# Fitting a nanobody to a Streptomyces cupin

A protein surface that mixes greasy side chains with charged ones poses an awkward problem: a binder has to cover the first kind without stranding the second away from water. The target here, a cupin domain-containing protein from Streptomyces, offered such a mixture across its strands, loops and helices. The binder was a 125-residue nanobody. Nothing was tested at the bench, so every structure and every change in binding was a model's prediction.

Target sequence: MPYLAQPDQQQTLEWLHGGLFTILLDSQATEGQLTIGRFDVPKDEAPPFHMHTREDEVFLLLKGEALVWVGDERHELSEGGIVYLPRNLPHSYRITSERADLLLMTTPGGIEEMFRHAGRDITTPRPEGFEITKERLTEAAALRGNVLLGPPR

Starting nanobody: QVQLVESGGGLVQAGGSLRLSCAASGRTDDIFSMGWFRQAPGKEREFVAAIIWFVDSTYYADSVKGRFTISRDNAKNTVYLQMNSLKPEDTAVYYCAAIWWNPQRRPSVSDVKYWGQGTQVTVSS

This is the structural model for those sequences.
Amino acid sequence: MPYLAQPDQQQTLEWLHGGLFTILLDSQATEGQLTIGRFDVPKDEAPPFHMHTREDEVFLLLKGEALVWVGDERHELSEGGIVYLPRNLPHSYRITSERADLLLMTTPGGIEEMFRHAGRDITTPRPEGFEITKERLTEAAALRGNVLLGPPR
Amino acid sequence: QVQLVESGGGLVQAGGSLRLSCAASGRTDDIFSMGWFRQAPGKEREFVAAIIWFVDSTYYADSVKGRFTISRDNAKNTVYLQMNSLKPEDTAVYYCAAIWWNPQRRPSVSDVKYWGQGTQVTVSS
């Protein structure tokens, strides 16, 4: 089935430490085949070092600069750059520009379940002291078979 | 450049206990999981136990489940293997390992980034 969502029909979640994650293409719309989301994240934003066991992942850097760790190798990702991260491959990133704008694409879809579980929909009132703790993130990651391996790099 | 140093091996009677220690030094920010493998004479190294550092998740070979417990020190960089109810078939050289692996499957020797030098455990009947 075709799918169209204008910006006001898209869900945006508060993510990690001052970042935003917008779900652009929900896996439900693609019968589980694909998820697309978009990060708008500040300098030094970095997830825990982790591995996906169910999805292959692609990041496309629309604006900004980042460091990407693939296994024990460190790489620079520049504006317009793309990285392909197959499942079962440990990785992380760190934003090095003042802000970054990244597309996240996964096949198969479903990773948005993790983001919805741990993140906060920006259209809802923000609880006093809201934080995505390691415990909250670990629970959310487990929903999708994502393994947290170490702290942000 | 990580160095792993084991200690705590020795001779023990069947049914007894030993506690192995492994201290990690060097660039320990490369360590995501640590564990133990063992090698009996004439056999291949086999997985014993592992812990994922960040979340303290533990994994065990079927042959040691319920008898061995892996843990880590709150001061970091040290893991322990508490071995209870030891059997003669547990006799082996025990190697500390820094392991990089997919938890959907059992760790294998190919997943090991750094090895320790090994410590002998001998269980007499």

Residues are numbered sequentially along each chain, not by an antibody scheme. Each variant was built on the best design so far, the baseline, and compared with it. At the outset, the nanobody could not be placed reliably on the target.

1. Predicted binding after Val55Tyr, in the binder's CDR2, was weaker. Swapping a small branched side chain for a large aromatic one left the nanobody's position just as uncertain, so there were no dependable contacts to explain the loss.

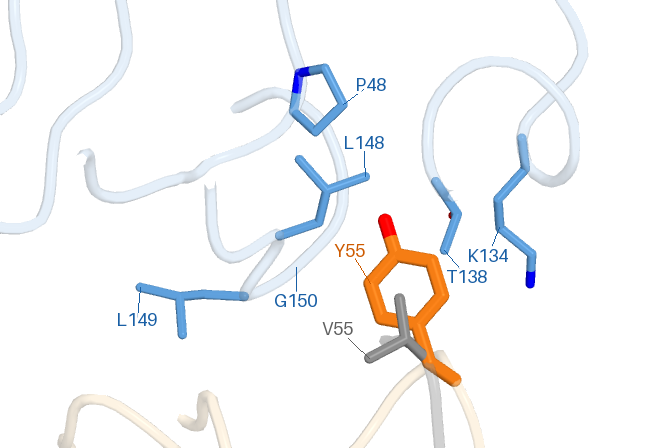
Val55Tyr near target Pro48, Lys134, Thr138 and Leu148 to Gly150, with the old side chain gray, the new one orange and the target's residues blue. Only one of the repeated predictions is pictured each time, with dashes for its possible hydrogen bonds; the text goes by what most predictions agree on, which may be fewer bonds.

2. The Met34Ile variant, in CDR1, was dropped, as it was predicted to bind worse. Isoleucine is hydrophobic like methionine, but branched and stiffer. Neither version settled on the target, and the cause remained unclear.

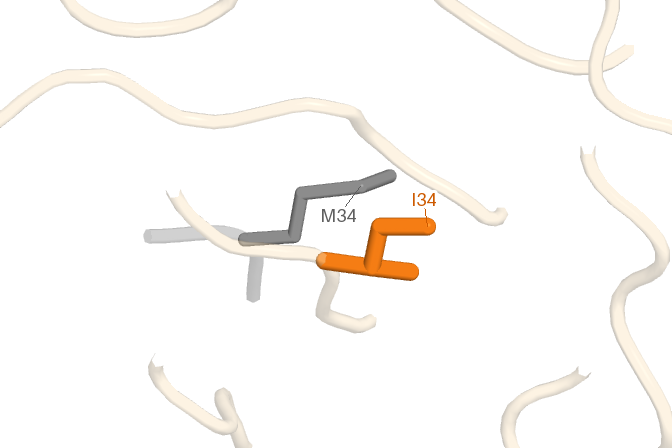
Met34Ile, with no target residue near enough to draw.

3. Ile52Met in CDR2 and Asn102Gln in CDR3 were evaluated together, and they hurt predicted binding. Both put a longer, more flexible side chain in place of a compact one. With the complex still ill defined, neither could be singled out.

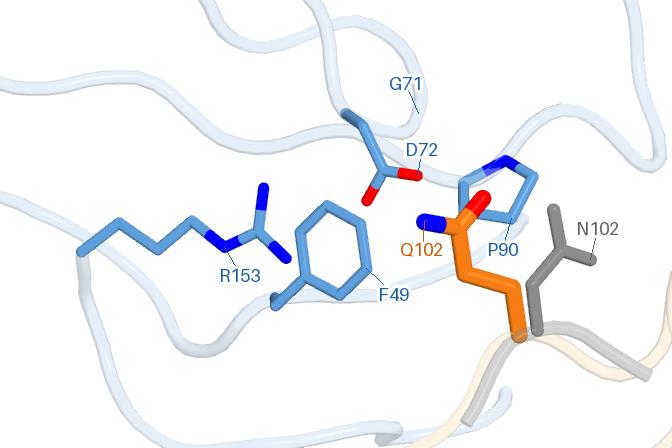
Asn102Gln near target Phe49, Gly71, Asp72, Pro90 and Arg153, with the old binder laid onto the new pose.

4. Modelled binding after Trp100Tyr, in CDR3, was weaker. The mutation traded a double ring for a single ring with a hydroxyl, but no trustworthy arrangement emerged to show why that mattered. The starting sequence remained the baseline.

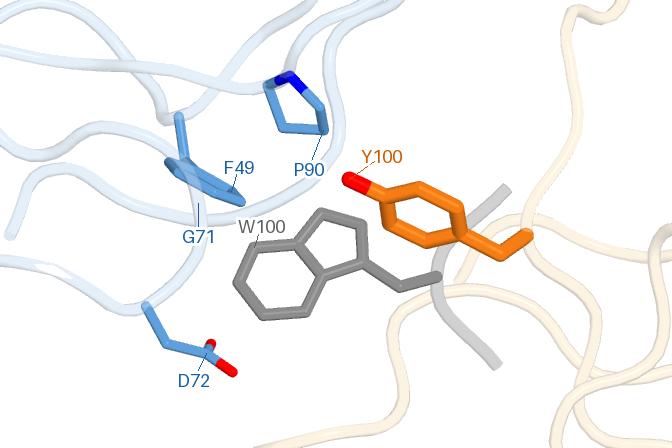
Trp100Tyr near target Phe49, Gly71, Asp72 and Pro90.

5. The Asp29Glu variant, in CDR1, was predicted to bind far better and became the baseline. The nanobody now took up a definite position, with Glu29 resting against the target's Arg153 and making a backbone hydrogen bond to it. The extra methylene may have helped the acidic loop fit beside this positive residue, although that contact alone hardly explained so large a gain.

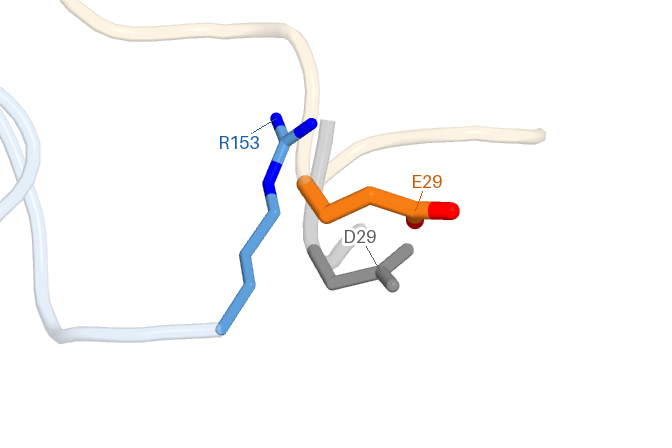
Asp29Glu beside target Arg153.

6. Thr28Asp and Met34Ile, both in CDR1, were evaluated as a pair and badly hurt predicted binding. Neither original residue had a consistent contact with the target, yet the complex lost its definition. Residue 34 usually points into a nanobody's core, so disturbed loop support was one possibility, but the two effects could not be separated.

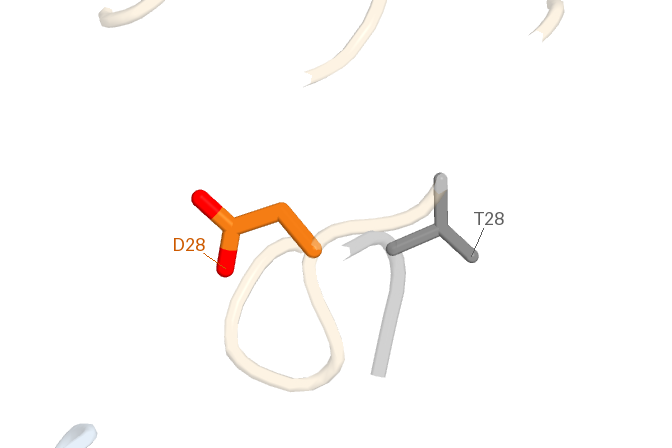
Thr28Asp, with no target residue within drawing range.

7. Computed binding after Glu29Thr in CDR1 and Arg105Lys in CDR3 was much weaker. Thr29 lost both the hydrogen bond and the packing with the target's Arg153, while Lys105 gave up the arginine's faint touch on target Asn88. The first loss looked more substantial, though either mutation could have contributed.

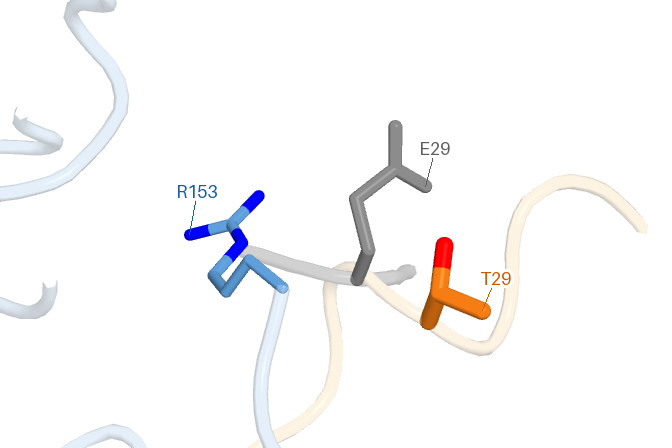
Glu29Thr beside target Arg153.

8. The variant combining Trp100Asn and Asn102Trp in CDR3 was predicted to bind far worse and was dropped. Trp100 had lain against the target's Gly71, Asp72 and Pro90, while Asn102 had nestled against target Thr53 and Asn88, hydrogen bonding to the latter. After the exchange, the nanobody had no reliable placement. The broad ring and the small amide apparently did different jobs.

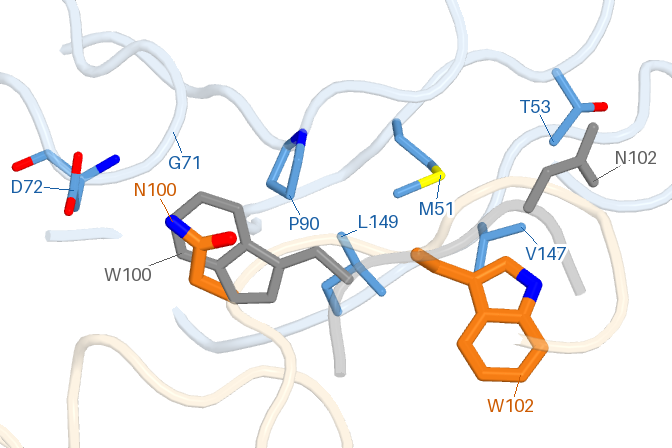
Trp100Asn and Asn102Trp among target Met51, Thr53, Gly71, Asp72, Pro90, Val147 and Leu149, with the variant laid onto the earlier design's pose.

9. Glu29Arg and Asp30Ser, evaluated together in CDR1, hurt predicted binding. Arg29 kept the backbone hydrogen bond to the target's Arg153 but brought a positive charge close to it. Ser30 lost the aspartate's salt bridge to that same arginine and only grazed target Asp72. Trading attraction for repulsion probably outweighed the new packing of the binder's Val55 against target Thr138.

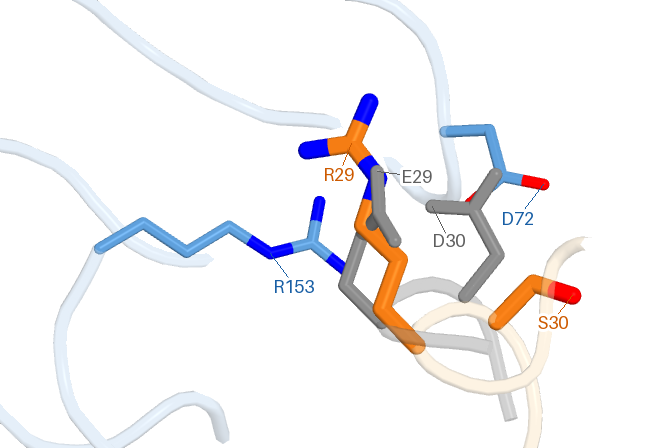
Glu29Arg and Asp30Ser near target Asp72 and Arg153.

10. Predicted binding after Val55Asn, in CDR2, was much weaker. Valine had only brushed the target's Thr138 and Leu148, yet with asparagine the nanobody no longer settled into place. Since tyrosine had also fared poorly here, the position may have needed something both small and nonpolar.

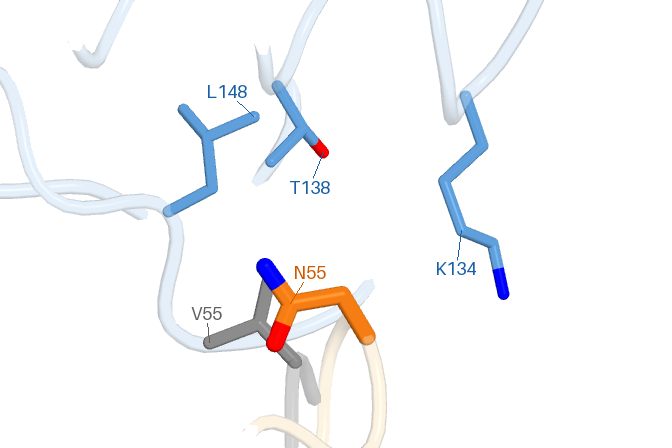
Val55Asn near target Lys134, Thr138 and Leu148.

11. The Trp101Leu variant, in CDR3, was dropped, with far worse binding predicted. Tryptophan had made only glancing contact with the target's Met51, too little to explain why the placement became uncertain. Its ring may instead have supported the shape of the loop.

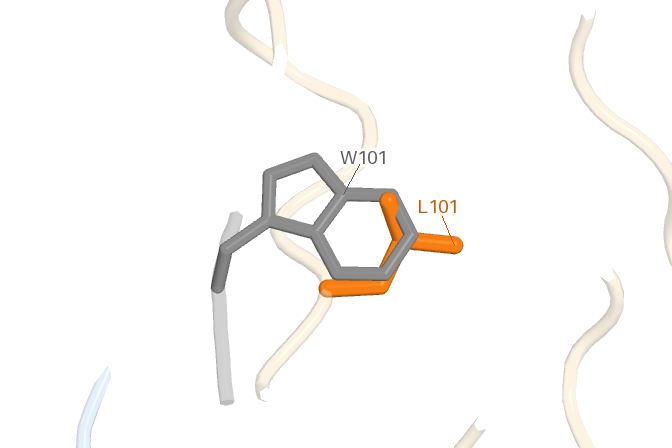
Trp101Leu, with no target residue close enough to show.

12. Ser33Pro in CDR1 and Ile99Leu in CDR3 together helped predicted binding, giving a new baseline. Serine had made no lasting contact, whereas Pro33 sat against the target's Leu149, a good nonpolar match for its ring. Residue 99 had no regular partner before or after. Elsewhere, the binder's Trp53 gained packing against target Pro151, Glu29 lost its hydrogen bond to target Arg153, and the binder's Phe32 left target Pro90 and Leu149. Proline may have reshaped CDR1, but neither mutation was tried alone.

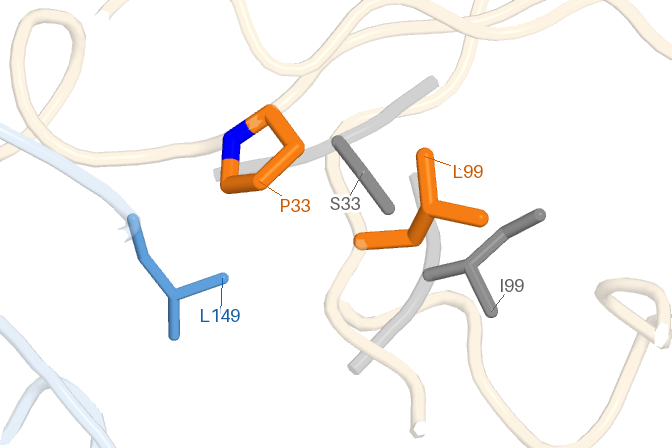
Ser33Pro and Ile99Leu, shown with target Leu149.

13. Modelled binding after Thr28Asp alone was stronger, and this CDR1 mutation was carried forward. Threonine had merely skimmed the target's Asp72 and Arg153. Aspartate formed a salt bridge with Arg153, the likely source of the gain, and the binder's Asp30 came to rest against target Pro151. This cast suspicion on Met34Ile in variant 6, although the baseline had also changed since then.

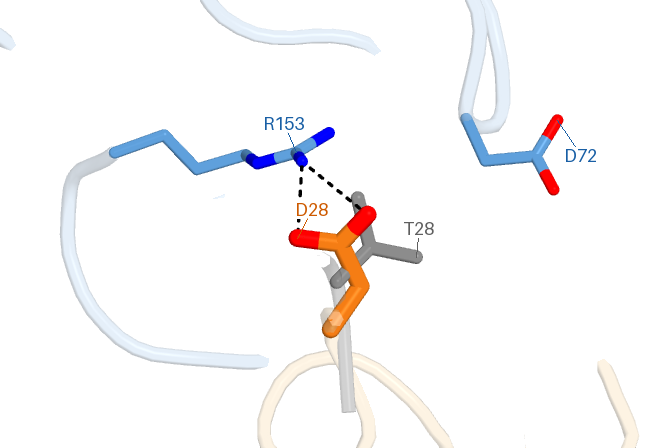
Thr28Asp near target Asp72 and Arg153.

14. The variant carrying Asp30Val and Ile31Val in CDR1 was predicted to bind worse and was dropped. Val30 lost the contact with target Pro151, while Val31 still met target Phe49 and Arg153, as the larger isoleucine had. The binder's Arg27 also ended up near the like-charged target Arg74, and the binder's Val55 came away from target Thr138. The cost could have come from either mutation.

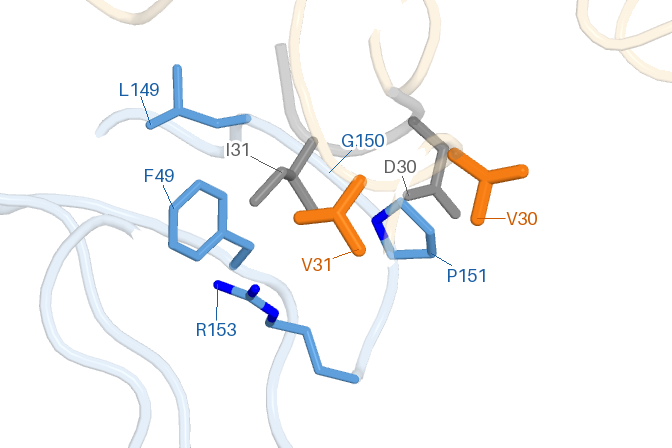
Asp30Val and Ile31Val near target Phe49, Leu149, Gly150, Pro151 and Arg153.

15. Asp30Asn, in CDR1, neither helped nor hurt predicted binding appreciably, so the baseline stood. Asparagine made lighter contact with target Pro151, and the binder's Val55 again left target Thr138. With Asp28 now pairing with the target's Arg153, the charge at position 30 seemed dispensable, at least when a similar shape was kept.

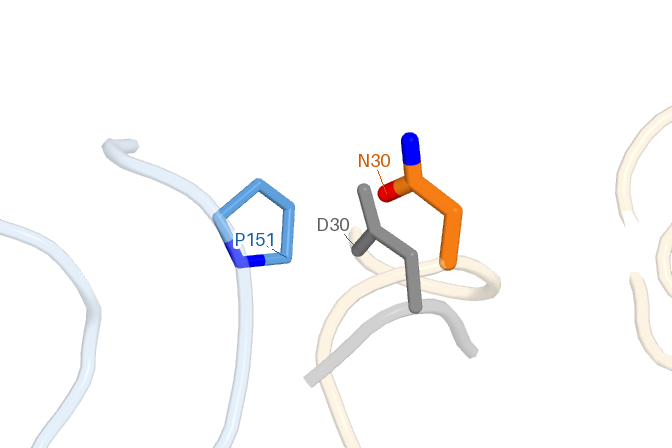
Asp30Asn beside target Pro151.

16. Computed binding after Trp100Tyr, tried again in CDR3 on the current baseline, was weaker. Tryptophan had spanned the target's Phe49, Gly71 and Pro90. Tyrosine kept Pro90 but exchanged the other two for Met51 and Leu149, and the binder's Asp30 lost its hold on target Pro151. The larger ring appeared to fit this patch better, consistent with variants 4 and 8.

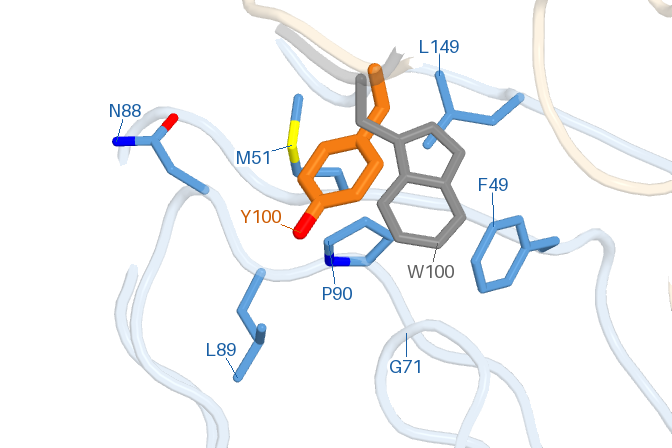
Trp100Tyr among target Phe49, Met51, Gly71, Asn88, Leu89, Pro90 and Leu149.

17. The Asn102Phe variant, in CDR3, was predicted to bind far worse and was dropped. Asparagine had fitted against the target's Thr53 and hydrogen bonded to target Asn88. Phenylalanine's bulkier side chain could not make that bond, and the complex became ill defined. Glutamine and tryptophan had also appeared here in losing pairs, suggesting a need for a short polar residue.

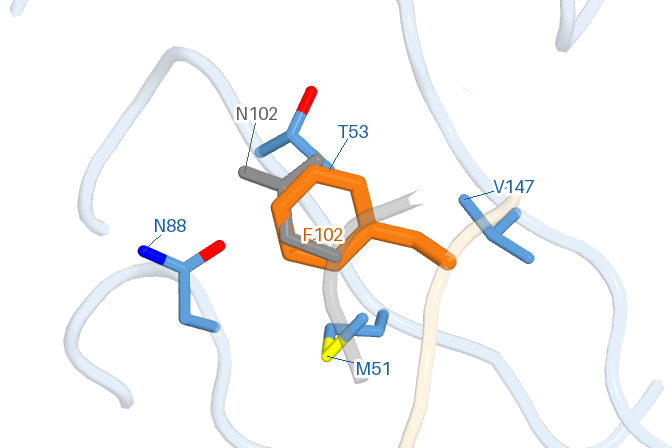
Asn102Phe near target Met51, Thr53, Asn88 and Val147.

The best design overall was variant 13, carrying Thr28Asp, Asp29Glu, Ser33Pro and Ile99Leu. It had a confidently modelled interface and was predicted to bind far better than the start.

Final nanobody: QVQLVESGGGLVQAGGSLRLSCAASGRDEDIFPMGWFRQAPGKEREFVAAIIWFVDSTYYADSVKGRFTISRDNAKNTVYLQMNSLKPEDTAVYYCAALWWNPQRRPSVSDVKYWGQGTQVTVSS

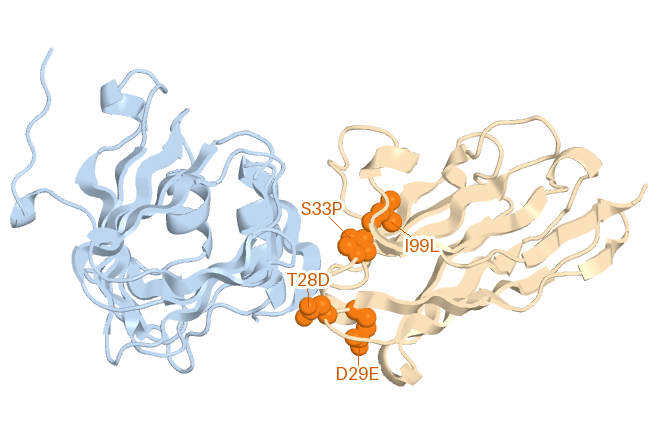
The whole final complex, with the target pale blue, the binder pale orange and the side chains that differ from the start as orange spheres.

The predictions favored a largely nonpolar interface along the target's Val147 to Pro151 stretch. The binder's Pro33 and Ile52 covered target Leu149, Trp53 and Asp30 met target Pro151, and Pro103 met target Val147. The binder's Phe54 reached most widely, touching target Pro48, Lys134 and Leu148 through Pro151, with a backbone hydrogen bond to Lys134. Ile52 was changed only in a pair, and Trp53, Phe54 and Pro103 never were, so their roles rested on the modelled structure.

Around that core, the predictions favored an acidic CDR1 facing the target's Arg153, with Asp28 supplying the salt bridge, glutamate retained at 29 and nonpolar Ile31 against target Phe49 and Arg153. Position 30 accepted aspartate or asparagine. They also favored a small nonpolar residue at binder position 55 beside target Thr138, a broad tryptophan at 100 over target Phe49, Gly71 and Pro90, and a short amide at 102 to pair with target Asn88. They argued against positive charge near the target's Arg153, a smaller side chain at 100, bulk at 102, and casual replacement of the binder's Met34 or Trp101, which seemed to matter despite touching little or none of the target.